Interviewer: Which surface of the target does this binder cover?

Designer: A largely hydrophobic patch on a bacterial polymerase nucleotidyl transferase domain-containing protein, formed by a strand and the loops and helices beside it. All structures and binding effects here are computed rather than measured, and may be mistaken.

Interviewer: The target sequence is: MAPCFLLLKIVERFRNLVSKRVRVHQVRVFGSRARGNATEESDLDVLIVVDYLNHLIEKYISDCVWEAGFPDDVVVMPIAISLDTLRNSPIRESVFIRNVYREGVTI

The starting binder, a nanobody, is: QWQLVESGGGLVQAGGSLRLSCTASGFIFSNNLMGWYRQTAGNEREWVAFILPDGRTIYADSVKGRFTISRDNAKNTVYLQMNSLKPEDTAVYYCATLVLEGGFFKLYWGQGTPVTVSS

In silico complex, binder last:
């Protein structure tokens, strides 16, 4: 099931907001909306890969989540990881990350 | 705040064995990846072995077949059994956890325990 233009609009808004303060390497939609079995109440699950994370960037991303979903009454549920952690750890072998890349759609 | 305490490092001859332990204290989420990094002189830290929440183990190619990671959840402790040690395994070994906090993957590690493998 293809997500509608609403989801793409929300994800693009989220990406653009985050990119104002940290370089964004990837945004990927996953979960029920990527699988095509979402309902109107389903969260919009996104993986976001950024240049680096620290306390200030984490707070900023959290603010961006709210701002991106609020206009359309959609709950954006981000999972954020720095590029270094994605590359220099075995996290890619976790069931969670494998499923994100198997079922998800990169935006 | 996480606290990770490593123990079991030391001096061992090539071909020998050593068992590292790491006890986590504070609040531990059951979904944490637990494992080990090592750092040789002049190099960046590299991951060595991890145990996933579902019990699967993952090893760097350089240690496969020689190292075994295990977890005792009741004690919040992970172990690294290092067998058939080589001088190239000489490094400071860091216990590490990769946790998801508030939607953010964060890597925490301890102060490290040195291991020296003599030829």
């Amino acid at each position: 099931m293809a997500p509608c233009f609403l989801l793409l609009k929300i994800v693009e808004r989220f990406r653009n907001l985050v990119s104002k303060r940290v370089r964004v390497h990837q945004v990927r939609v996953f979960g029920s909306r990527a699988r095509g079995n979402a309902t109107e109440e389903s969260d919009l699950d996104v993986l976001i890969v950024v240049d680096y994370l620290n306390h200030l960037i984490e707070k900023y991303i959290s603010d961006c989540v709210w701002e991106a979903g609020f206009p359309d009454d959609v709950v954006v549920m981000p999972i954020a990881i720095s590029l270094d952690t994605l590359r220099n750890s075995p996290i890619r072998e976790s069931v969670f990350i494998r499923n994100v890349y198997r079922e998800g759609v990169t935006i | 705040q996480w606290q990770l305490v490593e123990s079991g490092g030391g001096l061992v001859q090539a071909g020998g064995s050593l068992r590292l332990s790491c006890t986590a204290s504070g609040f531990i989420f059951s979904n944490n990846l637990m494992g080990w990094y090592r750092q040789t002189a002049g190099n960046e830290r590299e991951w060595v072995a991890f145990i996933l929440p579902d019990g699967r183990t993952i090893y760097a190619d350089s240690v496969k077949g020689r190292f075994t990671i295990s977890r005792d959840n009741a004690k919040n402790t992970v172990y690294l059994q290092m067998n058939s040690l080589k001088p190239e395994d000489t490094a400071v070994y860091y216990c590490a956890t990769l946790v998801l906090e508030g939607g953010f993957f964060k890597l925490y590690w301890g102060q490290g325990t040195p291991v020296t493998v003599s030829s």

Numbering is sequential along each chain. For the first step, is the binder variant D54I+I58N+F104S an upgrade or a downgrade?

Designer: A large predicted downgrade, so the starting design remains the baseline. There, binder F104 in CDR3 lies against target L53, E58, I61 and A80. In CDR2, I58 meets target P90 and E93, while D54 grazes target V95. The variant has no reliable placement. Lost hydrophobic surface at 58 and 104 may be why, but the substitutions can't be separated.

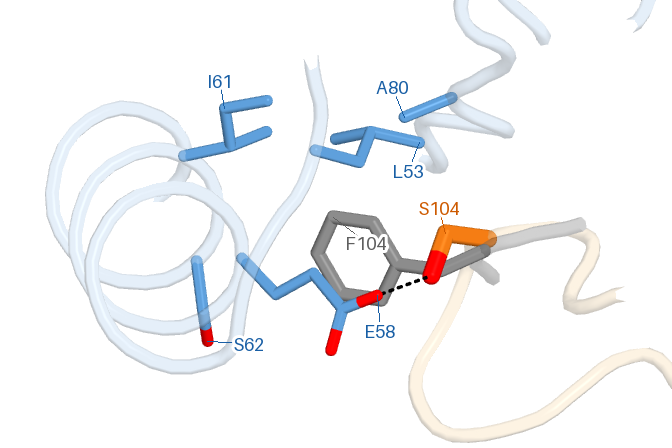
F104S beside target L53, E58, I61 and A80, with the old side chain gray, the new one orange and target residues blue. Only one of the repeated predictions is pictured each time, with dashes for its possible hydrogen bonds; the description keeps to bonds found in a majority of the models.

Interviewer: If F105Y goes into the binder, is the complex more or less stable?

Designer: Much more stable in the prediction, and this becomes the baseline. Either ring at this CDR3 position rests on target I79, I81 and I91, and the backbone hydrogen bond to target A80 persists. Tyrosine contacts target I97 where phenylalanine contacts F96. The ring may sit better, though that small shift doesn't fully explain the gain.

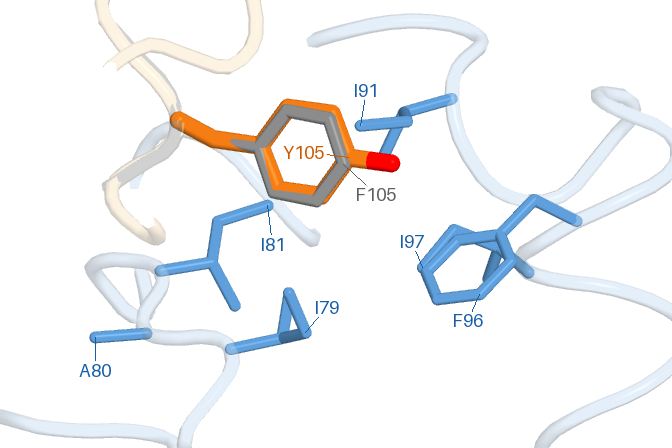
F105Y among target I79, I81, I91, F96 and I97.

Interviewer: Would L33N+I58R+Y105F be a step backward?

Designer: Yes, predicted binding worsens greatly, and the binder's position becomes uncertain. Asparagine replaces the CDR1 leucine touching target I91, arginine brings a charge beside target P90, and the tyrosine is undone. Any of these could contribute.

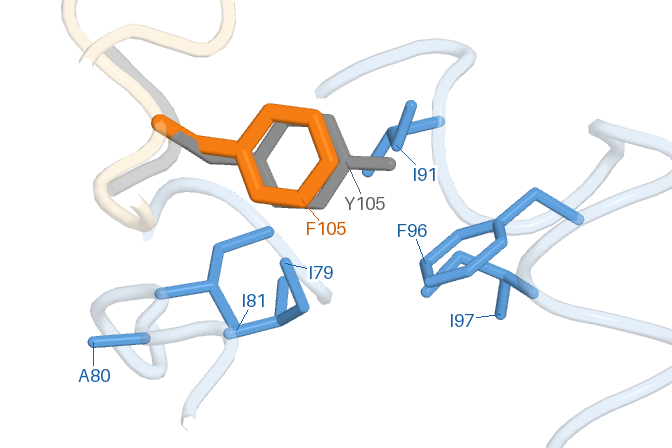
Y105F with target I79, I81, I91, F96 and I97.

Interviewer: Explain what L98Y+G103Y+Y105N does to binding.

Designer: It severely impairs modelled binding. In CDR3, Y98 keeps target I91 but trades T85 for P90, and Y103 adds packing on target S62, V65 and P78. Binder N105 retains only target I91, losing I79, I81, I97 and its backbone bond to A80. Framework contacts with target N88 and S89 also go, although CDR2 gains some with S94 and V95. The new packing apparently can't make up for those losses.

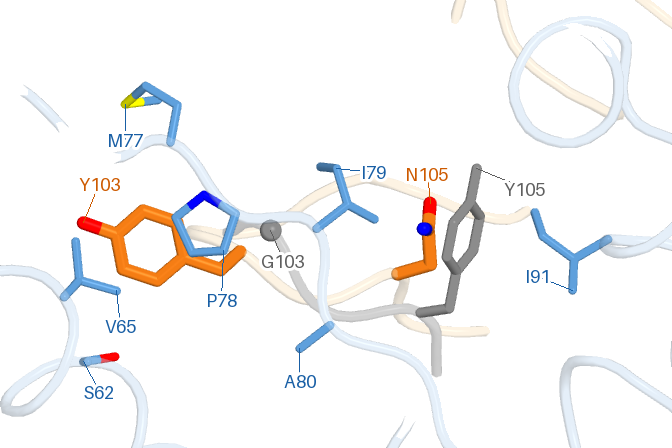
Y105N and G103Y near target S62, V65, P78, A80 and I91.

Interviewer: A basic question: what does L33I+I58R+K106T do to affinity?

Designer: It sharply reduces predicted affinity, leaving no trustworthy arrangement of the complex. Threonine can't form the salt bridge that binder K106 makes with target E58. That is a plausible cost, but the side chains facing target I91 and P90 change too.

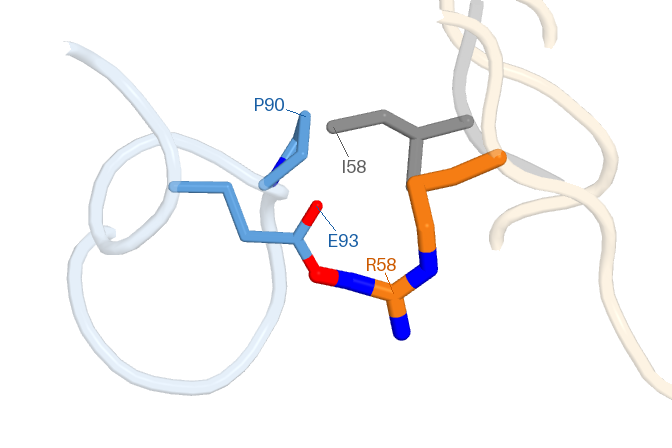
I58R next to target P90 and E93.

Interviewer: What's the likely effect of L33N alone?

Designer: A loss in computed binding. Leucine rests against target I91, whereas asparagine finds no lasting partner, and binder L98 also loses target T85. A small polar amide seems a poor match for that hydrophobic spot.

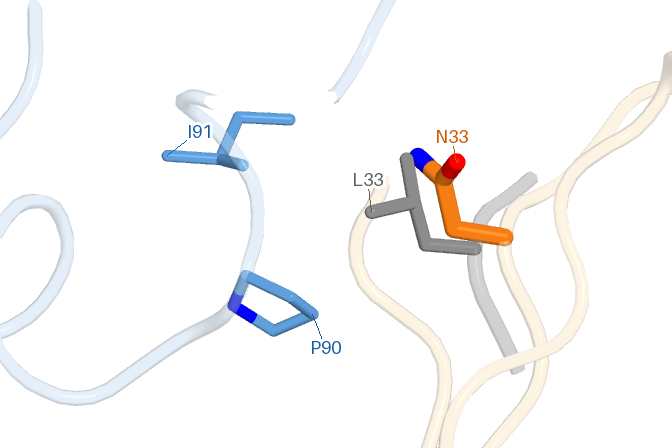
L33N beside target P90 and I91.

Interviewer: Is I58L+L98I+Y105F an upgrade or a downgrade?

Designer: Neither; it's predicted to be a sideways move, so the baseline stays. Binder L58 still meets target P90 and E93, and I98 still meets target T85 and I91, as suits swaps between similar aliphatic residues. Binder F105 keeps the tyrosine's contacts and adds target F96. Either the other substitutions offset the reversal, or tyrosine's advantage depends on its surroundings.

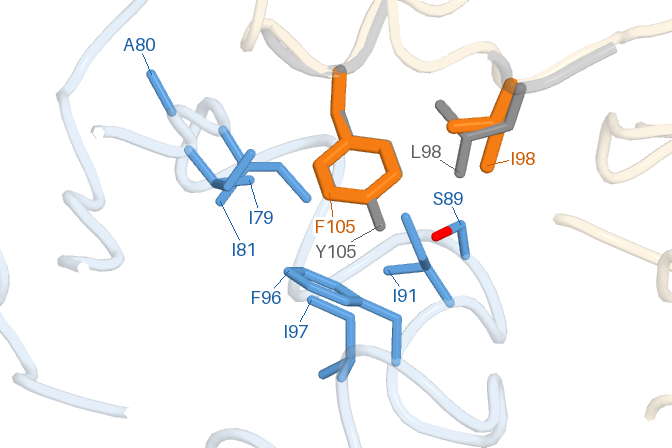
Y105F and L98I with target I79, I81, I91, F96 and I97.

Interviewer: With F104H, would the complex be more or less stable?

Designer: Less stable, as modelled. Histidine keeps target E58, I61 and A80 but loses L53, while binder Y105 picks up target F96. The smaller, more polar ring probably covers this patch less well.

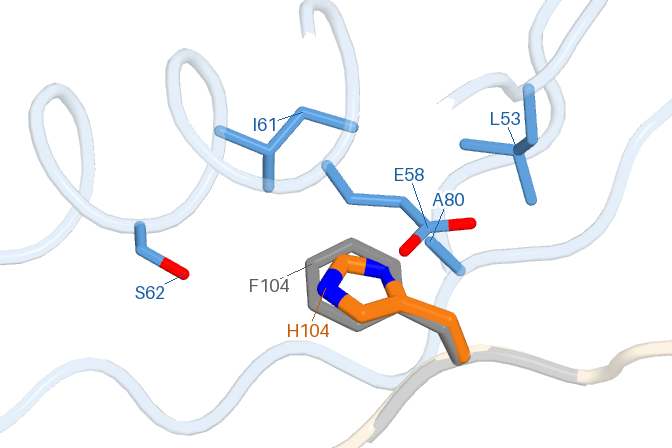
F104H among target L53, E58, I61 and A80.

Interviewer: Would L98F set the binder back?

Designer: Yes, expected binding falls steeply, and no dependable binding position emerges. The baseline leucine fits against target T85 and I91. Phenylalanine is also hydrophobic, so its bulk or rigid shape is the likelier problem.

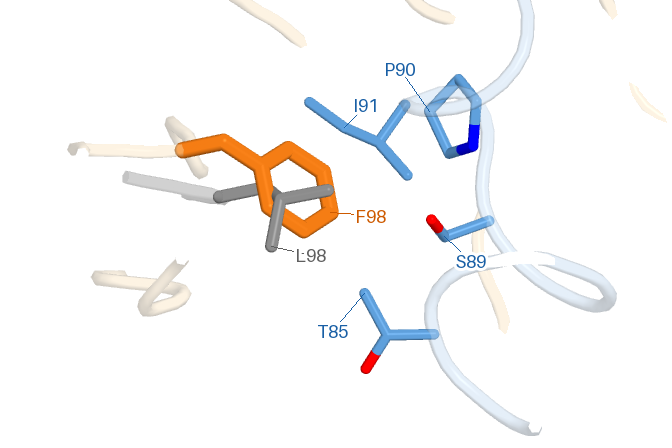
L98F near target T85, S89, P90 and I91.

Interviewer: Explain how F50N+I58M+G103M affects binding.

Designer: It's predicted to impair binding badly, with the placement unresolved. In the baseline, binder F50 and I58 both lean on target P90, and G103 bonds to the backbone of target A80. Aromatic rings pack well against proline, so losing F50 may hurt, as may restricting the glycine's flexible backbone.

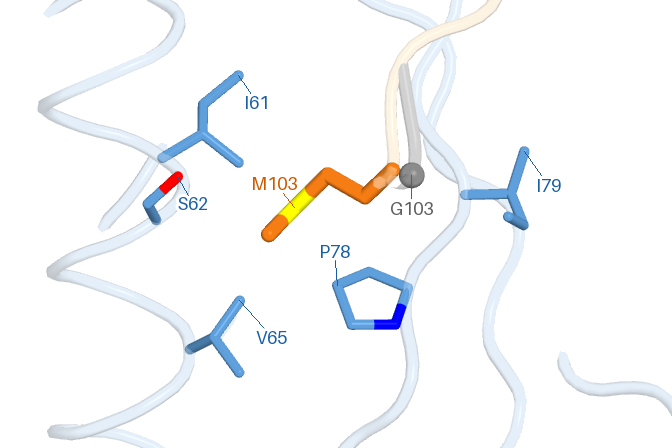
G103M beside target I61, S62, V65 and P78.

Interviewer: What does R56L+F104K+Y105L do to affinity?

Designer: It greatly reduces computed affinity, and the new contacts are too uncertain to read. Replacing binder R56 removes a positive charge near target R98, but also a side chain able to bond with the backbone of target E93. Both CDR3 rings go as well, which probably sacrifices much hydrophobic packing.

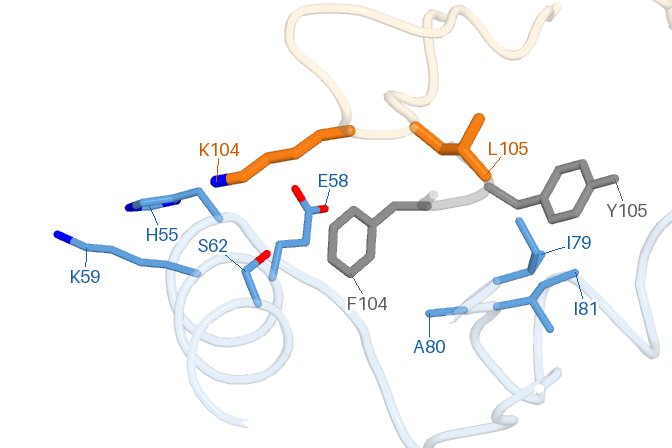
Y105L and F104K, with the variant laid onto the earlier design's pose, near target E58, K59, I79 and I81.

Interviewer: What should we expect from I58M+F104W+Y105F?

Designer: A large predicted loss, without a settled pose. All the replacements are hydrophobic, so that property alone seems insufficient. Tryptophan might crowd the site by target I61 and A80, but it isn't tested apart from the methionine or the loss of tyrosine.

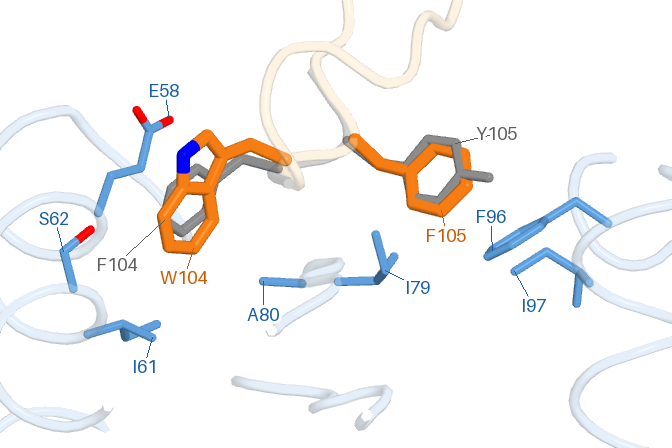
Y105F and F104W with target E58, I61, I79, A80 and F96.

Interviewer: Does F50Y+L100F+Y105L upgrade or downgrade the binder?

Designer: It's a major downgrade in the prediction, and the binder can't be placed with confidence. The side chains facing target P90 and I79 grow at binder 50 and 100, while 105 loses its ring. Crowding in one place and a gap in another is a possible reading.

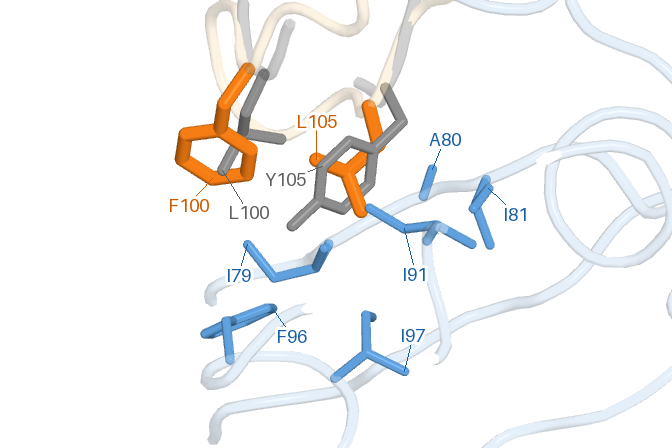
Y105L and L100F near target I79, I81, I91 and I97.

Interviewer: Would L33Y+L98Y+Y105W make the complex more or less stable?

Designer: Far less stable, by prediction, with no clear docking position. The original residues all converge on target I91, so enlarging them together may overfill the space around it.

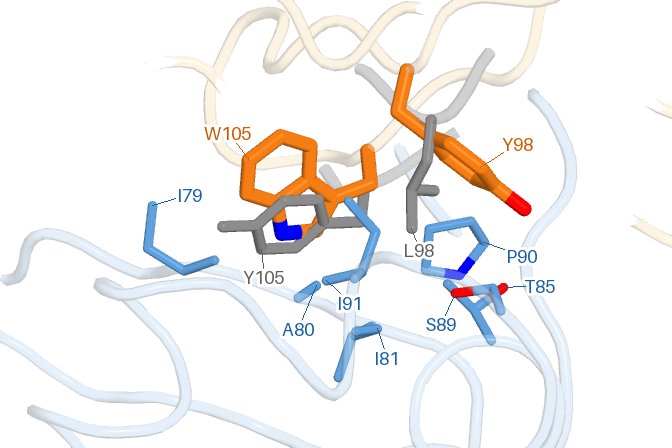
Y105W and L98Y beside target I81, T85, P90 and I91.

Interviewer: Would P53D+I58K+K106R be a step backward?

Designer: No, a predicted step forward, and these substitutions join Y105 in the baseline. Binder P53 has no consistent contact, but D53 nestles against target S94 and V95 and hydrogen-bonds to the backbone of V95 and F96. Aspartate suits the exposed backbone amides at the start of a helix, which may be the attraction. Binder K58 keeps target P90 and E93, and R106 keeps the salt bridge to target E58. Binder L52 and D54 also gain packing on target P90 and V95, respectively. Still, no single substitution can take the credit.

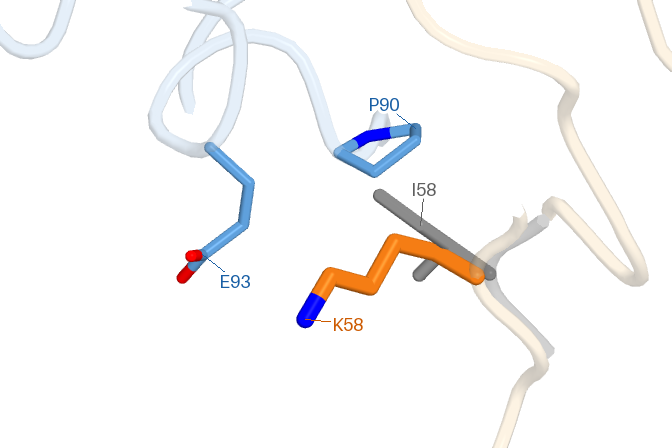
I58K alongside target P90 and E93.

Interviewer: Explain what L33N does on this baseline.

Designer: It strongly impairs predicted binding, and the binder adopts a different pose. Instead of touching target I91, residue 33 now hydrogen-bonds to target K59 and D63 and lies against W66. These bonds belong to a less favored arrangement, suggesting that leucine helps hold the original one.

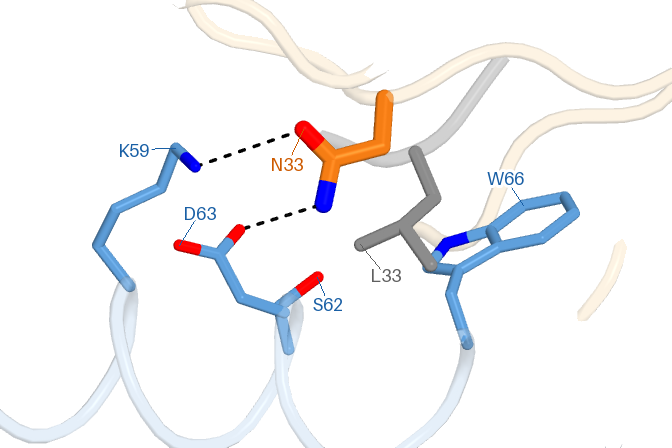
L33N, with the old binder laid onto the new pose, near target K59, S62, D63 and W66.

Interviewer: What happens to affinity with F50K+L52T+D53A?

Designer: Modelled affinity drops heavily, and no convincing complex forms. In the baseline, binder F50 and L52 cover target P90, with L52 also reaching E93. Their replacements are more polar, and alanine lacks the carboxylate that presumably bonds to the backbone of target V95 and F96. CDR2 probably loses its hold in several places at once.

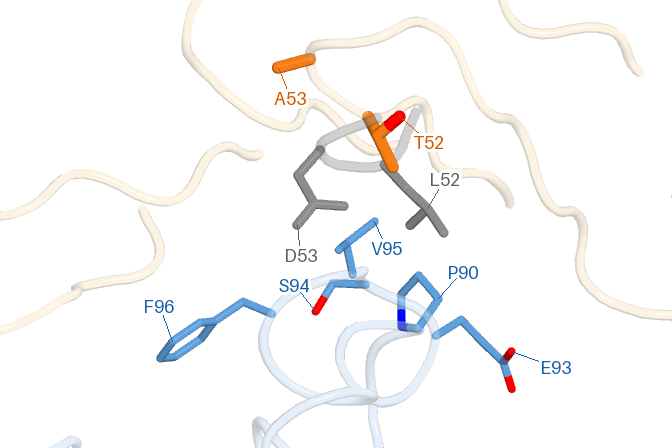
D53A and L52T, with the variant laid onto the earlier design's pose, near target P90, E93, S94, V95 and F96.

Interviewer: Which design comes out best overall?

Designer: The one carrying P53D+I58K+F105Y+K106R. It is predicted to bind far better than the start, with a confidently modelled interface.

Its sequence is: QWQLVESGGGLVQAGGSLRLSCTASGFIFSNNLMGWYRQTAGNEREWVAFILDDGRTKYADSVKGRFTISRDNAKNTVYLQMNSLKPEDTAVYYCATLVLEGGFYRLYWGQGTPVTVSS

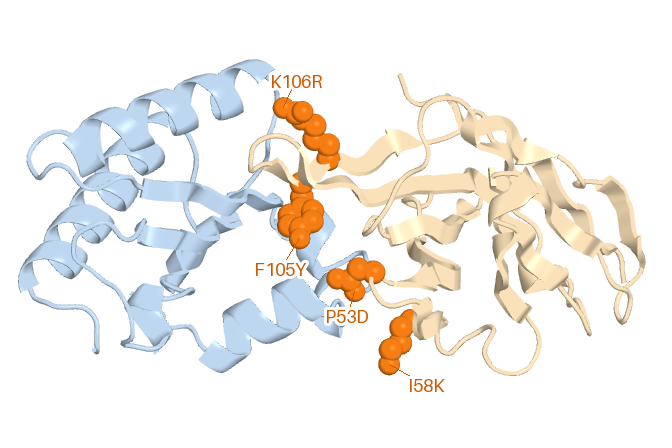
The whole final complex, with the target pale blue, the binder pale orange and side chains that differ from the start as orange spheres.

Interviewer: What does this target want from a binder?

Designer: The predictions favor a CDR3 that pairs with the backbone of target A80 through binder G103 and Y105, and covers the neighboring hydrophobic surface with rings. Phenylalanine is preferred to histidine at 104. Tyrosine is favored at 105, though phenylalanine keeps pace in one combination. Around target I91, they favor medium-sized aliphatic side chains: leucine at binder 33, and leucine or perhaps isoleucine at 98.

In CDR2, the favored design keeps F50 and L52 against target P90, where isoleucine, leucine or lysine at binder 58 can also pack. It offers D53 to the backbone of target V95 and F96, while a positive residue at binder 106 pairs with target E58. Those preferences rest on combined substitutions, so they are less certain.

The clearest things to avoid are asparagine at binder 33, an aromatic ring at 98 and histidine at 104. Every combination that removes the ring from 104 or 105 also fares poorly. Overall, the predictions favor hydrophobic side chains that fit closely, with little sign of reward for extra bulk.